Binder replacements against a DUF4864 domain-containing protein

The target is a DUF4864 domain-containing protein from Rhodobacterales.

Target sequence: MPATRPTRPARRRRDRLRPGLRLAAALALALAPAAPFPAAQAQEAGQGADLRAAIEGQLEAFLAGDVEAAWGFASPDIQGLFGSPENFGRMVRQGYPMVWAPAEWRFGELAPETTPGGPRLRQSVILRDASGALWIADYCMMPMEGGWRIDGVTLRKPESTGV

Starting binder sequence: NELIRMIDYMRETLTRQLDALMEIREAEEEDEGDEDPEEARRRKEDEDEEIAAFFMGPINLLLELRRLKRALERQ

All structures and effects described here are computational predictions of the interface, not measurements.

1. Introducing M56N and R66Y into the starting binder, our first template, is predicted to be very harmful. In the binder's second helix, Met56 rests against target Thr154 and Leu155, while Arg66 forms a salt bridge with target Asp77. Tyrosine cannot supply that charge, but the variant has no reliable placement, so neither replacement can be singled out.

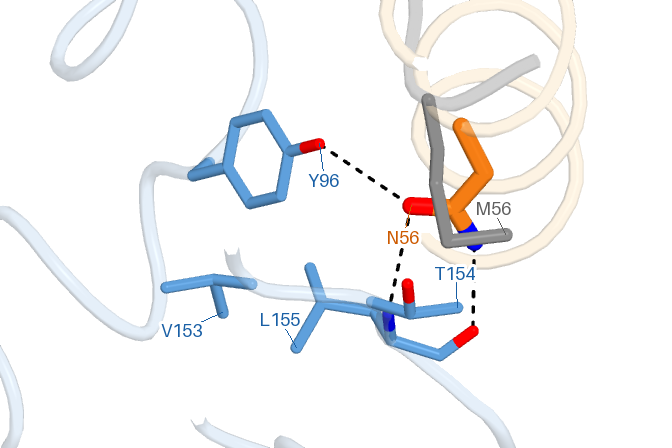
M56N near target Tyr96, Thr154 and Leu155, with the old side chain gray, the new one orange and target residues blue. Here and below, any dashes link polar atoms that lie close in one sampled model; the discussion ignores those that don't recur across predictions.

2. With M22W, R25Q and M56L, predicted affinity decreases sharply. In the first helix, Met22 lies against target Arg90, Met91 and Gln94, and Arg25 hydrogen-bonds to that glutamine. A bulky tryptophan might crowd this patch, though the new complex is too uncertain to tell.

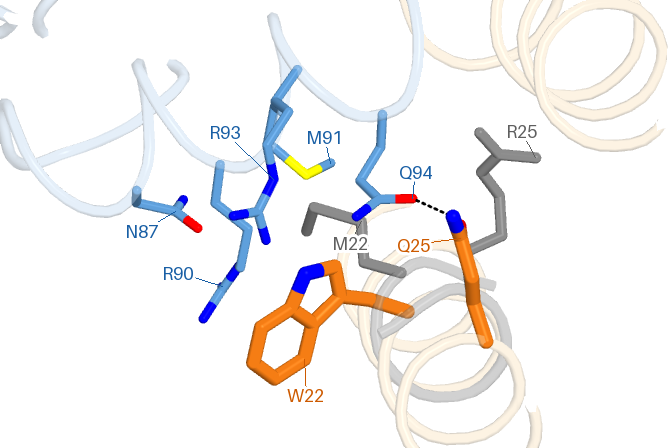
M22W and R25Q beside target Arg90, Met91 and Gln94.

3. M22V with A52S is predicted to strengthen binding. Val22 keeps methionine's contacts with target Arg90, Met91 and Gln94, so a compact hydrophobe seems sufficient. Ser52, like the alanine, has no consistent partner, while binder Ile51 gains contact with target Trp135. The contacts do not clearly explain the improvement. This becomes the template.

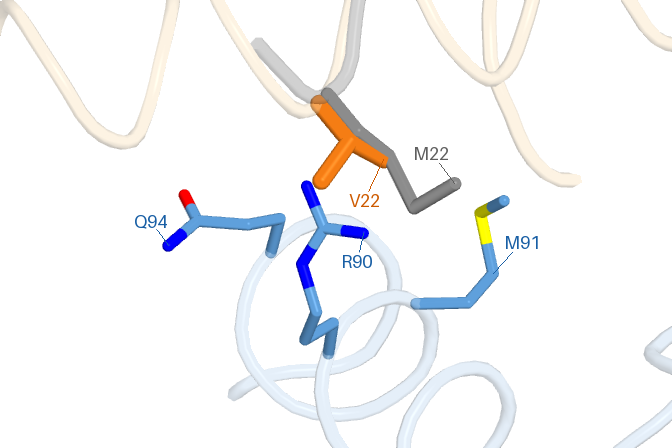
M22V at target Arg90, Met91 and Gln94, with the old binder superimposed on the new pose.

4. The pair I51V and M56N is predicted to be harmful. The shorter Val51 gives up isoleucine's contacts with target Pro97 and Trp135. Asn56 hydrogen-bonds to the backbone of target Leu155, but the binder moves and its Lys44 loses a salt bridge to target Asp129. The template stays.

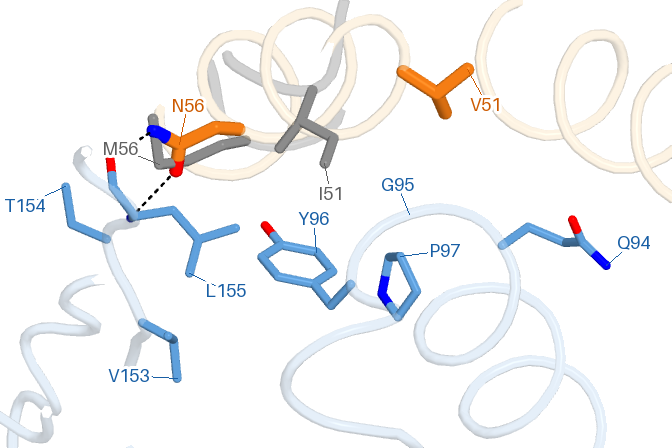
I51V and M56N near target Pro97 and Leu155.

5. Predicted affinity decreases with I51V, F54L and R66Y. Val51 again loses target Pro97 and Trp135, and position 54 makes no lasting contact with either side chain. Tyr66 still lies against target Asp77 and Gly80 but cannot form arginine's salt bridge, which may add to the cost.

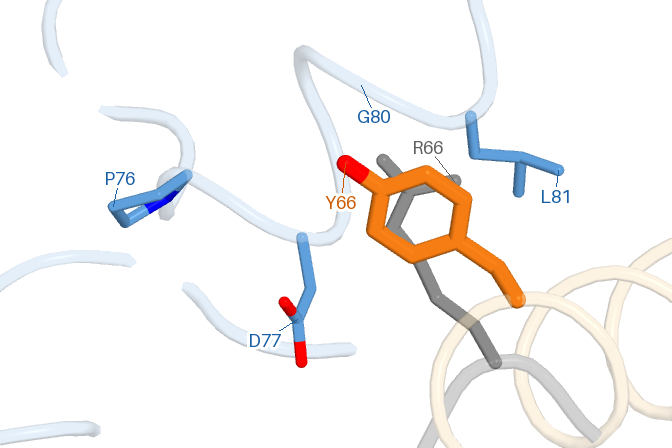
R66Y beside target Asp77 and Gly80.

6. L18N, E23V and R67K are predicted to weaken binding greatly. Binder Leu18 covers target Met91, Glu23 only grazes target Arg90, and Arg67 bridges target Asp77 and Asp151. Asparagine is a poor hydrophobic partner, and lysine offers fewer hydrogen-bond donors than arginine. Either could matter, but no dependable pose emerges.

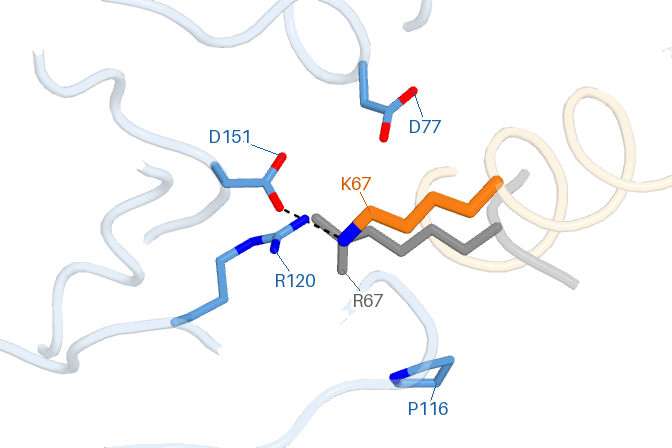
R67K near target Asp77 and Asp151.

7. Together, D19E, M56N and P58V are predicted to be helpful. The longer Glu19 reaches target Arg90 for a salt bridge and contacts Met91. With the binder repositioned, Asn56 hydrogen-bonds to target Tyr96 and the backbone of Val153 and Leu155, which methionine's side chain cannot do. Val58 stays off the interface, but removing a proline may regularize the second helix and so help explain why Asn56 fares better here than before. All three enter the template.

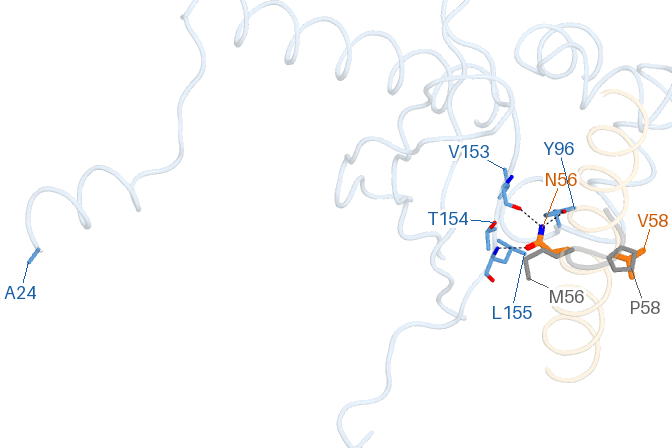
M56N and P58V, shown with target Tyr96, Val153, Thr154 and Leu155.

8. R25L with D48E is predicted to be harmless. Leu25 touches target Gln94 as arginine did. Glu48 trades contact with target Pro97 for an unfavorable approach to Asp129, while binder Glu19 loses its salt bridge and Glu49 settles against target Lys157. With no net gain, the template is kept.

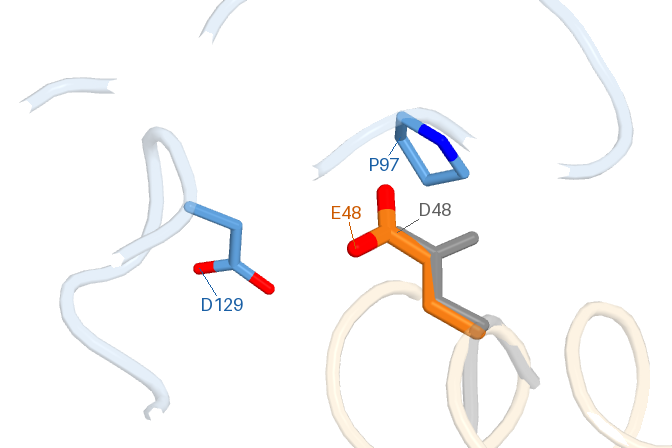
D48E near target Pro97 and Asp129, with the old binder overlaid on the new pose.

9. Combining E19S, F55W and I59V is predicted to be very harmful. Ser19 loses the salt bridge to target Arg90, and Val59 only brushes target Leu81 and Phe82, which isoleucine covered. Trp55 reaches more of the target, yet the binder shifts and its Asn56 loses the hydrogen bond to target Tyr96. Broader contact by one ring evidently does not make up for the rest.

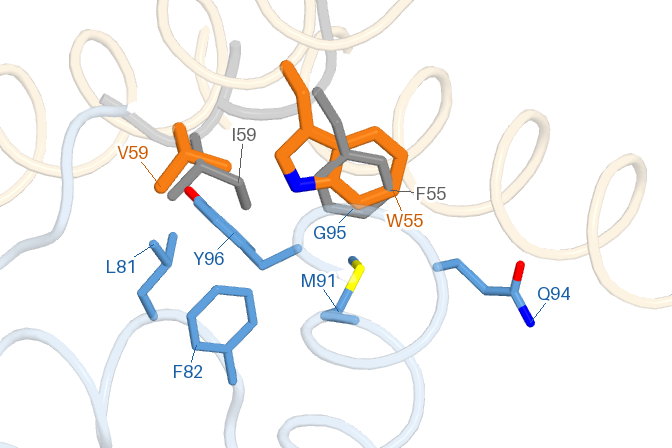
F55W and I59V against target Leu81, Phe82, Met91 and Tyr96.

10. Predicted affinity falls steeply with V22Q and S52N. The polar Gln22 loses valine's contact with target Met91. In this template Ser52 hydrogen-bonds to the backbone of target Gly95 and touches Trp135, whereas the larger Asn52 meets Pro97 instead. Both positions may prefer compact side chains, though their effects are not separated.

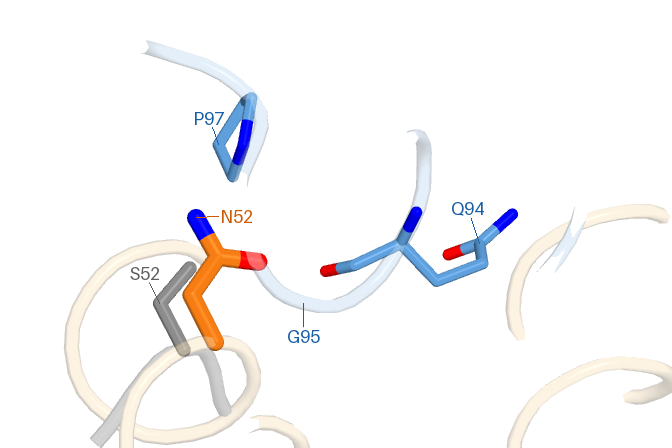
S52N near target Gly95 and Pro97, with the old binder superimposed on the new pose.

11. E45K, D48E and E49Y leave predicted affinity about the same. Lys45 leaves target Ser131, and Glu48 only skims target Pro97 and Trp135. Tyr49 gives up the salt bridge to target Lys157 but lies against both that lysine and Trp135, perhaps compensating. None is retained.

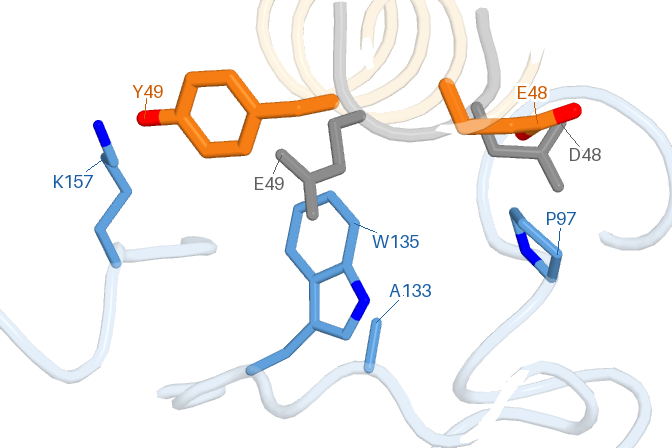
E49Y and D48E beside target Pro97, Trp135 and Lys157.

12. With I51V and N60A, predicted affinity increases. Ile51 had only slight contact in this template, and Val51 now sits against target Gly95. Ala60 gives up hydrogen bonds to target Thr154 and the Val153 backbone, but the binder resettles, bringing its Arg41 to target Ser131 and its Glu45 into a salt bridge with target Lys157. Since Val51 appeared in losing variants earlier, its value probably depends on the surrounding pose. Both replacements join the template.

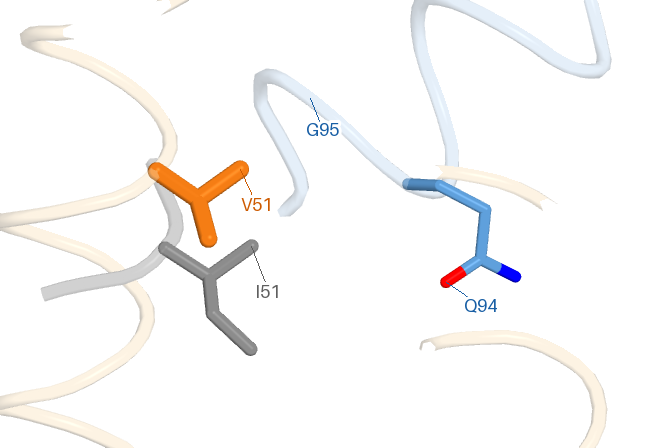
I51V next to target Gln94 and Gly95.

13. T15M and R16A are predicted to be harmless. Neither original residue engages the target consistently. Met15 reaches target Phe82 and Ala16 stays clear, but the added hydrophobic contact brings no evident benefit, so the template stands.

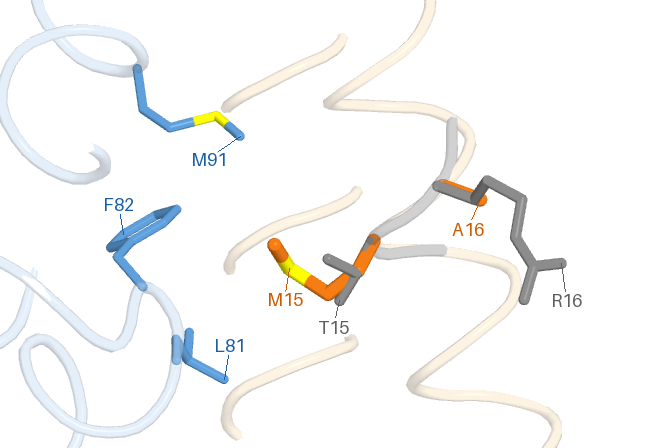
T15M and R16A near target Phe82, with the old binder overlaid on the new pose.

14. L18F, E45A and L63E are predicted to weaken binding severely. Phe18 adds target Phe82 to its Met91 contact, while Ala45 loses the salt bridge to target Lys157. Glu63 abandons leucine's seat on target Asp77, Ile78 and Leu81 and puts a negative charge near Asp151. That mismatch is a plausible cause, although the whole binder also shifts.

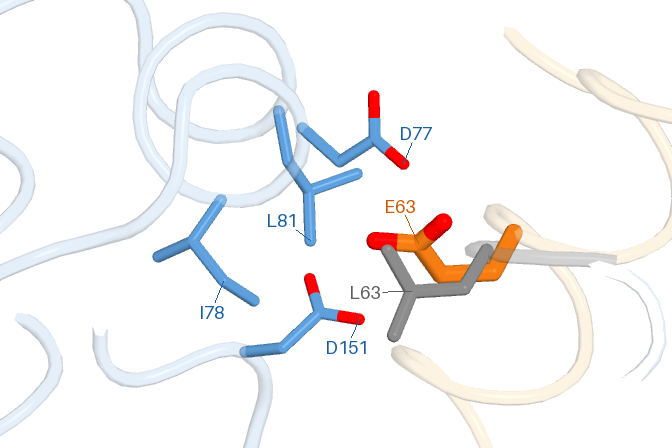
L63E among target Asp77, Ile78, Leu81 and Asp151.

15. A large decrease in predicted affinity follows V22A, E49Q and F55D. The variant cannot be placed with confidence. In the template, Phe55 covers target Met91, Gly95 and Tyr96, where a charged aspartate would probably be costly to bury. Ala22 also offers target Met91 less surface, and Gln49 removes a negative charge beside target Lys157.

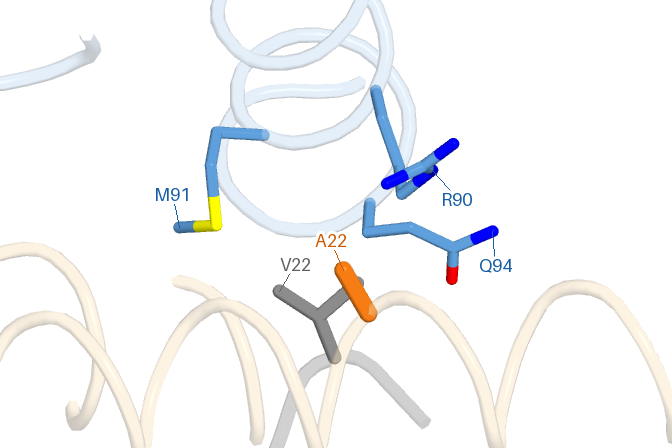
V22A facing target Arg90, Met91 and Gln94.

16. E19D with R67N is predicted to be harmful. The shorter Asp19 scarcely reaches target Met91. Asn67 avoids arginine's repulsion from target Arg120 but loses the salt bridge to Asp151 and the contact with Gly117. Reach may matter at both positions.

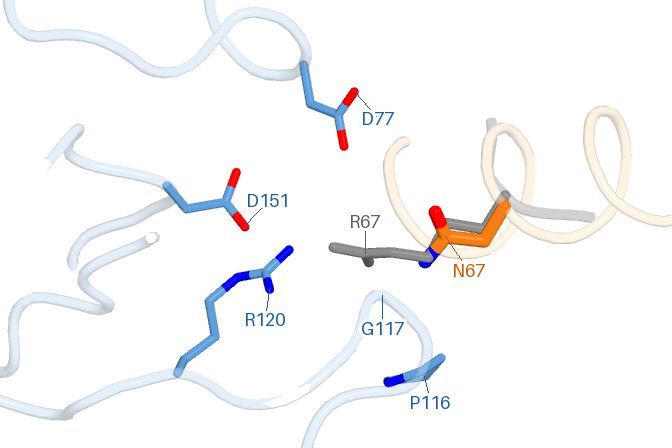
R67N near target Pro116, Gly117, Arg120 and Asp151.

17. Predicted affinity is essentially unchanged by R11M and T15M. Both start without a regular partner; Met11 just brushes target Leu81, and Met15 again meets target Phe82. Extra hydrophobic surface here seems to offer little, and neither is kept.

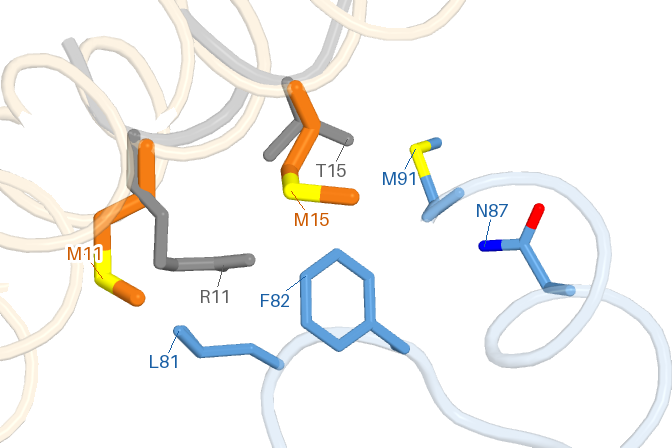
T15M and R11M near target Leu81 and Phe82.

18. E2A, E49V and E64R are predicted to be harmless. Position 2 stays out of contact, and Arg64 loses only a glancing touch on target Pro116. Val49 preserves the contacts with target Trp135 and Lys157, suggesting that this position needs no charge. Binder Glu45 loses its salt bridge without obvious cost. The template is unchanged.

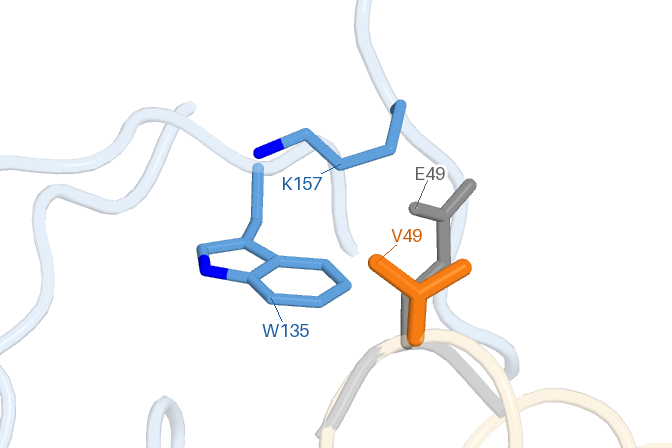
E49V against target Trp135 and Lys157.

19. L18Q with R66Y is predicted to weaken binding greatly. The polar Gln18 moves from target Met91 to Gln94, and binder Val22 also loses target Met91 as the pose changes. Tyr66 hydrogen-bonds to the backbone of target Gly80 but forfeits the Asp77 salt bridge. Every variant with Tyr66 fares worse, though it is never tested alone.

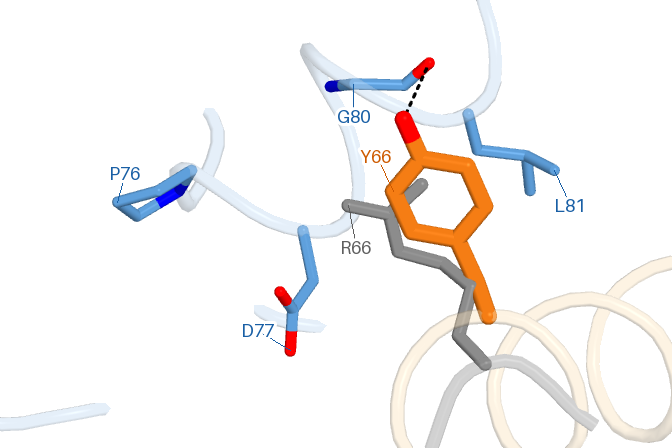
R66Y alongside target Asp77, Gly80 and Leu81.

The best design is the template from trial 12, carrying D19E, M22V, I51V, A52S, M56N, P58V and N60A. Its interface is confidently modelled, and its predicted affinity is far higher than at the start.

Final binder sequence: NELIRMIDYMRETLTRQLEALVEIREAEEEDEGDEDPEEARRRKEDEDEEVSAFFNGVIALLLELRRLKRALERQ

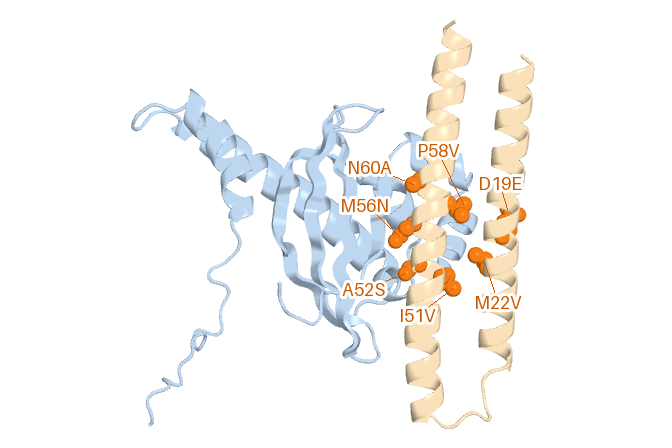
The final complex, with the target pale blue, the binder pale orange and side chains that differ from the start as orange spheres.

The predictions favor hydrophobic cover for target Met91 and Tyr96 from binder Leu18, a compact Val22 and Phe55, and for target Ile78, Leu81 and Phe82 from binder Ile59, Leu62 and Leu63. Around this core they favor matched polar partners: binder Arg66 and Arg70 for target Asp77, binder Arg67 for target Asp151, and binder Glu26 and Glu29 for target Arg90 and Arg93. In the final pose, Asn56 supplies hydrogen bonds to target Tyr96 and the Leu155 backbone, accompanied by small side chains at binder positions 51, 52 and 60, glutamate at 19 and valine in place of proline at 58.

Binder positions 15 and 49 appear tolerant. The predictions argue against polar or charged residues at binder positions 18, 22, 55 and 63, shortening Ile59, and replacing Arg66 or Arg67. Because every trial combines replacements, these preferences for individual positions remain inferences.